# Fitting a minibinder to an Hpt domain-containing protein

The starting design is a 72-residue minibinder that lays two helices against an Hpt domain-containing protein from Streptomyces pristinaespiralis.

Target: MTCCCGTRGADPTVRRPPPTVRRPDRAAQRPGTATGPGGSGTRLTLIRPGRRGLMRDIEALLDELRRLPSSRPADAGDLEALLATVRSAAGRWADVLYEIRESARGIAGPRGEAALEVAFRRAEESYVELEIALSDCARNTGR

Starting binder: MLEFLAAFFIAQIDTLLVVLNVLIDNRKNKHSDDDDDDDKDDDKDDDDDLDEIIKKLKQLYKEFIKIIKKLF

Predicted structure:
Amino acid sequence: MTCCCGTRGADPTVRRPPPTVRRPDRAAQRPGTATGPGGSGTRLTLIRPGRRGLMRDIEALLDELRRLPSSRPADAGDLEALLATVRSAAGRWADVLYEIRESARGIAGPRGEAALEVAFRRAEESYVELEIALSDCARNTGR
Amino acid sequence: MLEFLAAFFIAQIDTLLVVLNVLIDNRKNKHSDDDDDDDKDDDKDDDDDLDEIIKKLKQLYKEFIKIIKKLF
């Protein structure tokens, strides 16, 4: 008899990782712009259960893209609105790639990890280029 | 400007295909082609995430293609 270590009075094992990591407070701390290559990524790491956050971000991106106008912009205002939506989607896409890269760290092998890093950096660069284009477009039209 | 946007989306498609290749290579050691996923959510934490991510990224690829067709 013996193994009555079953005193699970401690409720322990399943304390369910404190859901603290569920607070995606990144919204307040996300620098959005090139935070600099300091590369500290402090709170974006750690959690394996990022599946819901990542999937939700991908769904939000899909929804955003589906809402793009169904035809070419008819005037400069429509073009600026399209660019603004595309910029928003591009930022979310870069966030998605960042999360994918972090989730695959240590799992995808060295070549896979390098490819994901390149993919993320290219998405960041594309976002910056789009932001510049939108800014130029808005200034020239006076919007 | 539409040409700029088309190039932008083409670049994202290229990036997306790279990502898909990496994720699909990671998955190949586990499952055959499974596109029906009723109970994958509570299986292993990693396997379900990967399959669903790949599925959603394929949807995203289709959306990028659609946008390029609208702009062109």

The binder's first helix runs along a largely nonpolar surface, with its Gln12 hydrogen-bonding to target Trp93 and Ser126. Its second helix follows the target from Arg51 to Ser70, mixing hydrophobic contacts with salt bridges. All structures and binding changes here come from computation, not experiment. Each mutant is made from, and compared with, the current lead: the best design up to that point.

## E52K

Would E52K change how strongly the starting design is predicted to bind? No, essentially not. Binder Glu52 rests against target Met55, and lysine does likewise, suggesting that charge matters little here. The starting design remains the current lead.

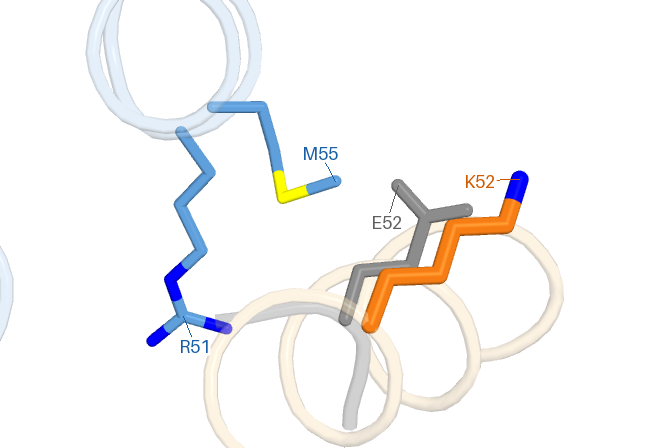
E52K beside target Arg51 and Met55, with the old side chain gray, the new one orange and target residues blue. These views use one predicted model apiece and draw its polar contacts as dashes; the description keeps to bonds found in a majority of the models.

## F72Q

Is the F72Q mutant predicted to bind less well than the current lead? No, better, and the swap is kept. The binder's last residue trades a backbone hydrogen bond with target Arg72 for a glancing contact. Elsewhere, binder Met1, Val18 and Phe64 gain contacts with target Cys137, Ala115 and Trp93, respectively, so the benefit may lie in how the whole binder settles.

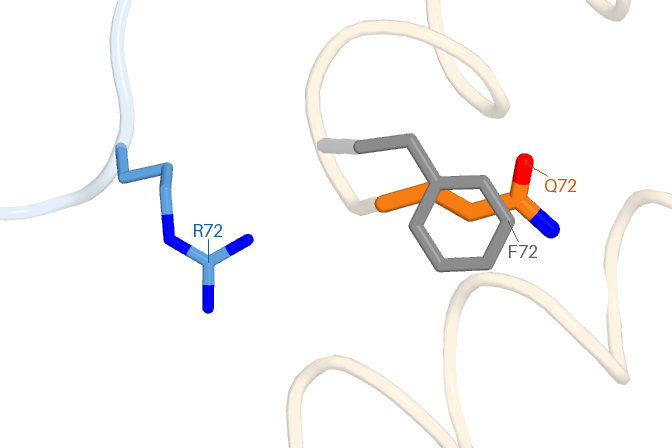
F72Q beside target Arg72.

## F8I

Is the F8I mutant expected to keep, gain or lose binding? It is likely to keep it. Binder Phe8 meets target Ala90 and Ser126, whereas isoleucine meets Ser126, Glu129 and Leu130. A branched hydrophobic side chain apparently serves as well as the ring. The swap is not adopted.

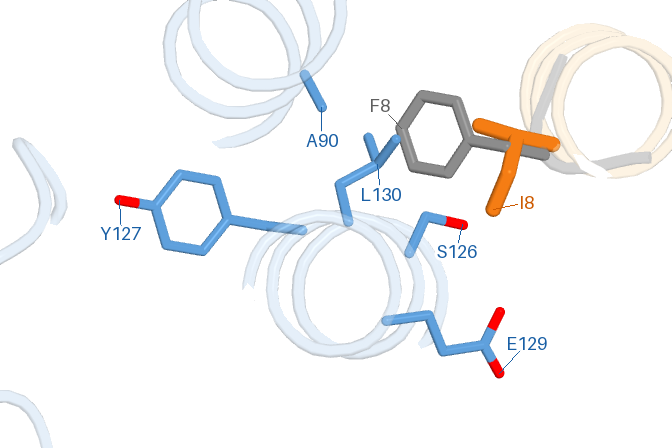
F8I among target Ala90, Ser126, Glu129 and Leu130.

## T15M

Is predicted binding preserved, improved or reduced after T15M? It is preserved, and the current lead stands. Binder Thr15 lies against target Leu97 and Ala119. The longer methionine keeps Ala119 and reaches Arg122 and Ala123, while binder Phe64 loses target Trp93. These gains and losses may cancel.

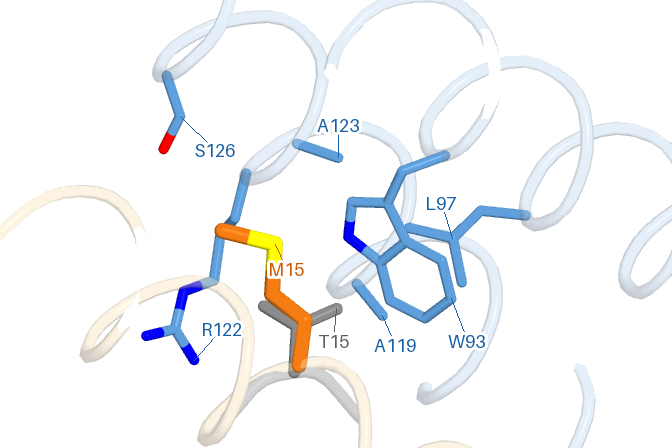
T15M near target Leu97, Ala119, Arg122 and Ala123.

## E52Q

Does E52Q leave the target bound more firmly in the model? No, just as firmly, so it is set aside. Glutamine keeps the contact with target Met55. Negative, positive and neutral side chains have now fared alike at this binder position.

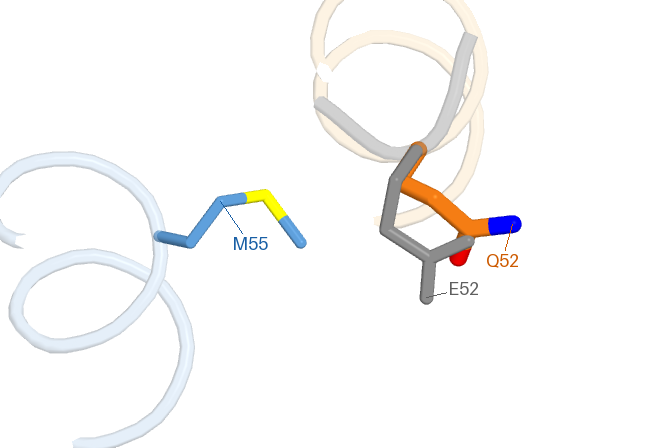
E52Q beside target Met55.

## K70Y

Would K70Y alter predicted binding? Not appreciably, and the current lead is unchanged. Like binder Lys70, tyrosine hydrogen-bonds to the backbone of target Pro69 and touches Ser70. It also leans on Pro69, but contacts elsewhere along the binder's second helix are both gained and lost, with no evident net benefit.

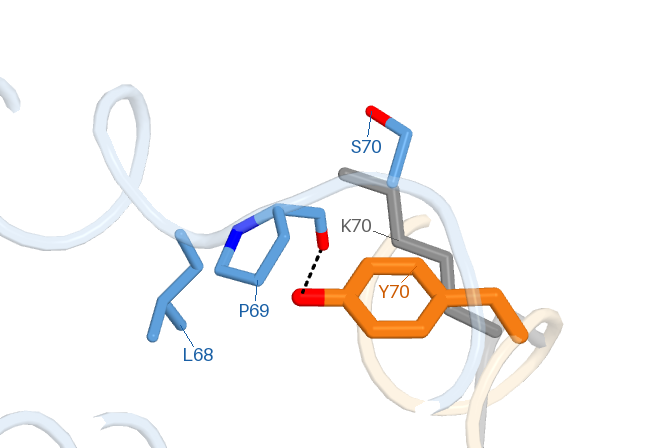
K70Y beside target Leu68, Pro69 and Ser70.

## L2N + L16A + N26I + K56L

Is the L2N + L16A + N26I + K56L mutant expected to bind less well? No, it is predicted to bind better and becomes the current lead.

Binder Ile26 replaces a hydrogen bond to the backbone of target Ile107 with nonpolar contacts to Ile107 and Ala108. Binder Leu56 gives up the salt bridge to target Glu59 but still lies against it, Met55 and Ile58. Binder Ala16 keeps target Trp93, while binder Asn2 loses target Pro73 and only grazes Arg72. Better hydrophobic matching at 26 and 56 is plausible, though no swap can be credited individually.

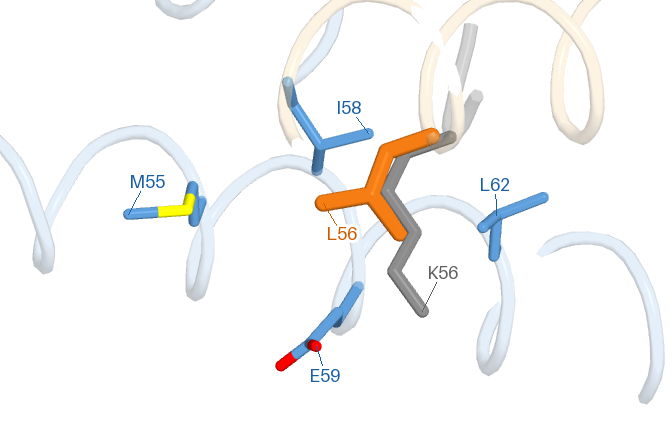
K56L among target Met55, Ile58, Glu59 and Leu62.

## T15W

Should we expect T15W to keep, gain or lose binding? It is likely to lose binding, so threonine stays. Binder Thr15 now touches target Trp93, Leu97 and Ala119, whereas tryptophan lies against Val118, Ala119 and Arg122. Binder Leu23 and Phe64 also lose target Ile100 and Trp93, respectively. Since flexible methionine was tolerated earlier, the trouble may be the bulk of a rigid ring.

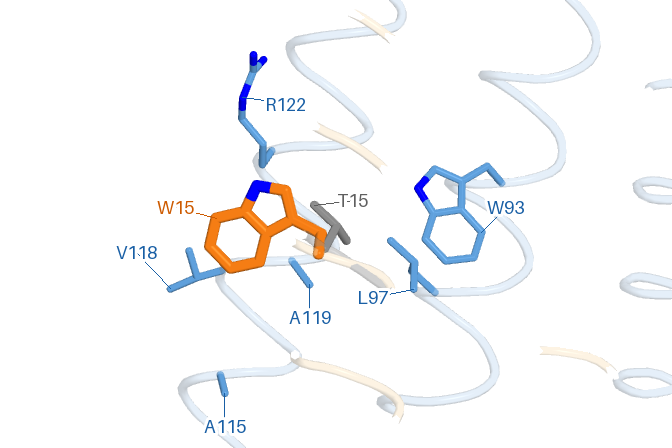
T15W near target Trp93, Leu97, Val118, Ala119 and Arg122.

## V22Y

Is computed binding preserved, improved or reduced following V22Y? It is reduced, and the swap is dropped. Binder Val22 sits against target Gly112 and Leu116, but tyrosine keeps only Gly112. Binder Leu5, Val19 and Leu23 lose hydrophobic contacts too. Glycine lets a neighboring helix come close, and a large ring there may wedge the two apart.

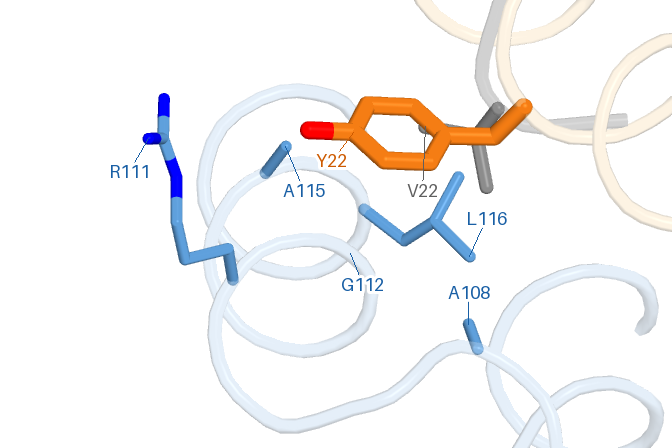
V22Y beside target Gly112, Ala115 and Leu116.

## M1L + V19E + F64I + K70Y

Is M1L + V19E + F64I + K70Y predicted to hold the target more firmly? No, far less firmly, and the mutant is discarded.

Binder Val19 nestles among target Leu97, Ile100 and Leu116; glutamate loses Leu116 and brings charge to a nonpolar patch. Binder Ile64 loses target Trp93 and scarcely reaches Leu65. Either change could be costly. Binder Leu1 adds target Cys137, and binder Tyr70 hydrogen-bonds to the target backbone from Ser70 to Arg72, but these additions evidently do not compensate.

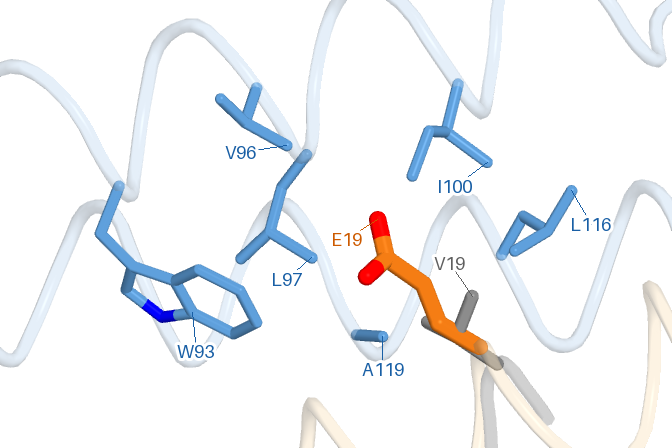
V19E among target Leu97, Ile100 and Leu116.

## N2A + F4Y + L5F + V18I

Would N2A + F4Y + L5F + V18I make the design bind any differently? Yes, more weakly by prediction, so the current lead stands.

Binder Phe5 keeps leucine's partners and adds target Leu130 and Leu134, while binder Tyr4 leaves target Glu129 and Leu130, keeping Ala133 and gaining Cys137. Binder Ala2 makes no lasting contact, and binder Ile18 still meets target Ala115. The larger residue at 5 may displace its neighbor, although the grouped swaps leave the cause open.

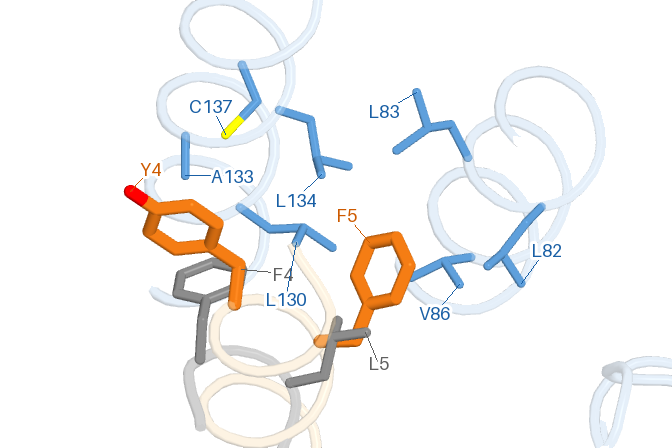
L5F and F4Y near target Val86, Leu130, Ala133, Leu134 and Cys137.

## M1Y + F8T + F9H + D49P

Is M1Y + F8T + F9H + D49P expected to keep, gain or lose binding? It is likely to lose a great deal, and none of it is retained.

Binder Thr8 keeps target Leu130 but loses Val86, Ala90 and Ser126, and binder His9 keeps target Val86 but loses Leu65. Binder Gln12 also loses its hydrogen bonds to the target. Binder Tyr1 has methionine's partners, while binder Pro49 shifts from target Met55 to Arg51. Polar residues at 8 and 9 may suit this surface poorly, and proline may disturb the second helix.

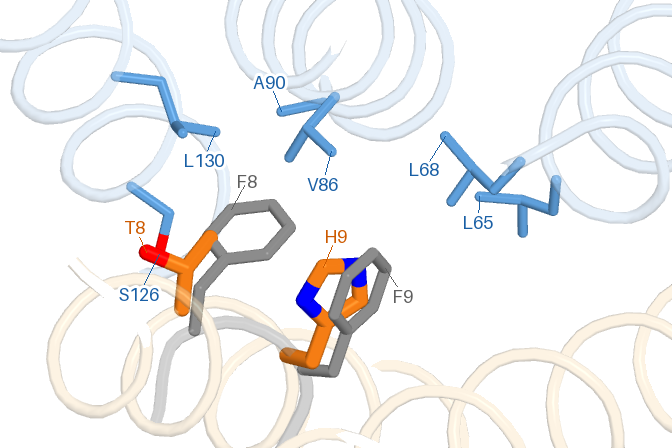
F8T and F9H near target Leu65, Val86, Ala90, Ser126 and Leu130.

## L5K + Q12E + V19S + E63A

Does L5K + Q12E + V19S + E63A preserve, improve or reduce modeled binding? It reduces it, leaving the current lead in place.

Binder Glu12 still touches target Trp93 but lacks glutamine's hydrogen bonds to it and Ser126. Binder Lys5 loses target Leu82 and Val86, binder Ser19 only skims valine's patch, and binder Ala63 cannot form the salt bridge to target Arg66. Every swap removes something, so the blame cannot be apportioned.

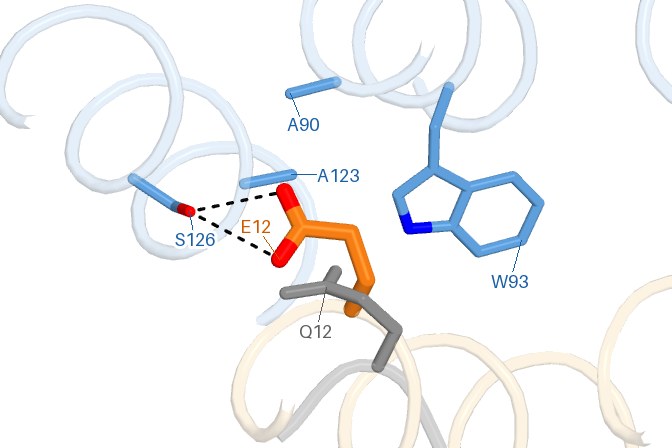
Q12E beside target Trp93 and Ser126.

## Q12L + V19F + L56I + E63M

Does Q12L + V19F + L56I + E63M give a firmer predicted grip on the target? No, a far weaker one, and the mutant is dropped.

Binder Leu12 forfeits the hydrogen bonds to target Trp93 and Ser126, and binder Met63 the salt bridge to target Arg66. Binder Ile56 retains only target Ile58. Binder Phe19 adds target Arg101 and Ala119, but may crowd a site that valine already fills. Extra hydrophobicity does not appear to replace well-placed polar bonds.

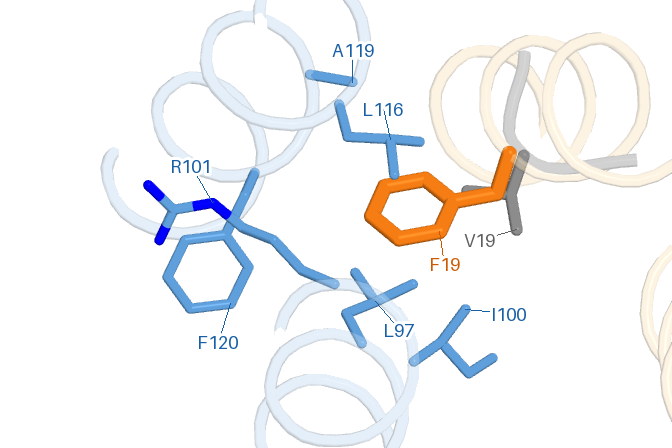
V19F among target Leu97, Ile100, Arg101, Leu116 and Ala119.

## M1S

Would M1S make any difference to predicted binding? Yes, it strengthens it, giving a new current lead. Binder Met1 touches target Leu79 and Leu83, while serine keeps only Leu79, and binder Leu23 loses target Ile100. A small polar residue may suit the chain's end, but the contacts do not explain the gain.

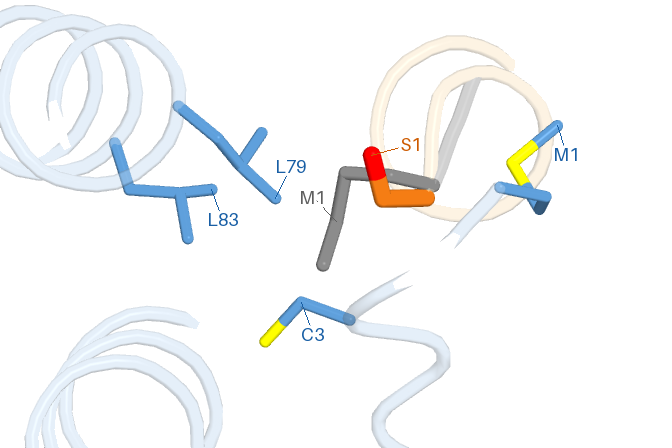
M1S near target Leu79 and Leu83.

## F8I + A11T + V18T + L60A

Is the F8I + A11T + V18T + L60A mutant computed to bind less well than the current lead? No, better, and all four swaps are carried forward.

Binder Thr11 reaches target Arg122, where alanine had no steady partner, and binder Thr18 adds target Ala119 to Ala115. Binder Asp14 gains a salt bridge to target Arg122, binder Thr15 hydrogen-bonds to target Trp93, and binder Leu23 regains target Ile100. Meanwhile, binder Ile8 loses target Val86 and Ala90, and binder Ala60 largely withdraws from target Leu61, Leu62 and Trp93. The first helix may sit better overall, but only F8I was tried alone, and it was neutral in an earlier design.

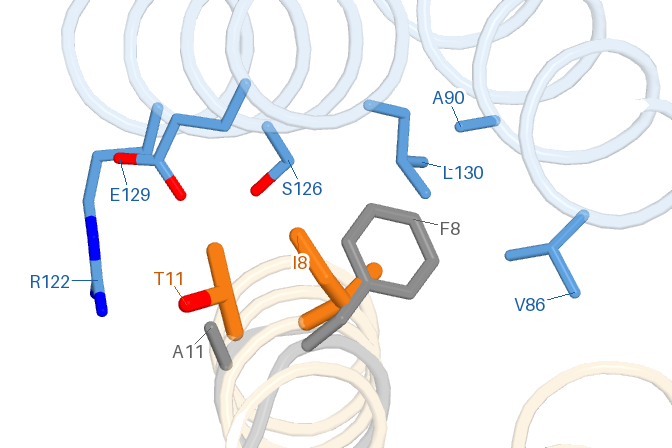
F8I and A11T near target Val86, Ala90, Arg122, Ser126 and Leu130.

## L23N + A60Y + F64Y + K70Y

Is L23N + A60Y + F64Y + K70Y likely to keep, gain or lose binding? It is expected to lose heavily and is not adopted.

Binder Asn23 only brushes target Ile100. Binder Tyr60 reaches target Leu61, Leu65 and Trp93, but binder Tyr64 and Gln12 no longer lie against that tryptophan. Binder Tyr70 makes fuller contact with target Ser70. Since K70Y alone was neutral earlier, crowding around target Trp93 or lost hydrophobic contact at binder position 23 seems a likelier cause.

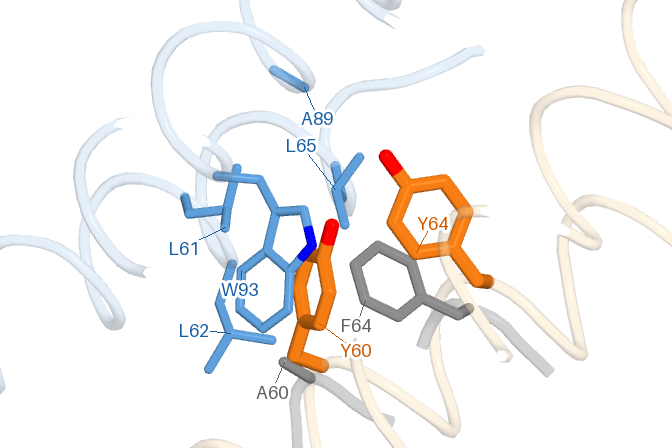
A60Y and F64Y among target Leu61, Leu62, Leu65 and Trp93.

## What this target wants

The best design carries M1S + L2N + F8I + A11T + L16A + V18T + N26I + K56L + L60A + F72Q and is predicted to bind far better than the start.

Final binder: SNEFLAAIFITQIDTALTVLNVLIDIRKNKHSDDDDDDDKDDDKDDDDDLDEIIKLLKQAYKEFIKIIKKLQ

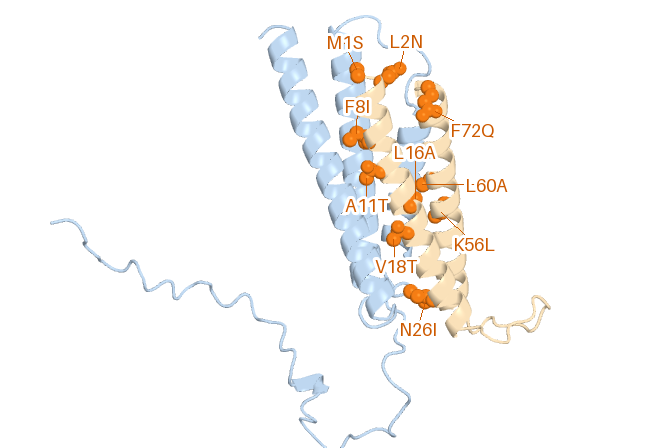
The final complex, with the target pale blue, the binder pale orange and side chains that differ from the start as orange spheres.

The predictions favor hydrophobic side chains sized to their sites. On the first helix, binder Phe4, Leu5, Ile8 and Phe9 cover the region around target Val86 and Leu130. Compact valines at 19 and 22 meet target Leu116, while binder Leu23 and Ile26 extend the contact to target Ile100 and Ile107. On the second helix, binder Ile53, Leu56, Leu57, Phe64 and Ile67 follow the nonpolar strip from target Leu54 to Leu68.

They also favor specific polar partners: binder Gln12 and Thr15 hydrogen-bonding to target Trp93, and acidic residues at binder positions 14, 49 and 63 facing target Arg122, Arg51 and Arg66. Serine and glutamine are favored at the binder's first and last positions, while 52 and 70 tolerate the single swaps tried.

The clearest things to avoid are tryptophan at 15 and tyrosine at 22, each of which weakens predicted binding alone. Less certainly, because the evidence comes from grouped swaps, the predictions disfavor charged, polar or bulky replacements for binder Val19, polar residues at 5, 8, 9 and 23, paired tyrosines at 60 and 64, and replacing binder Gln12 or Glu63.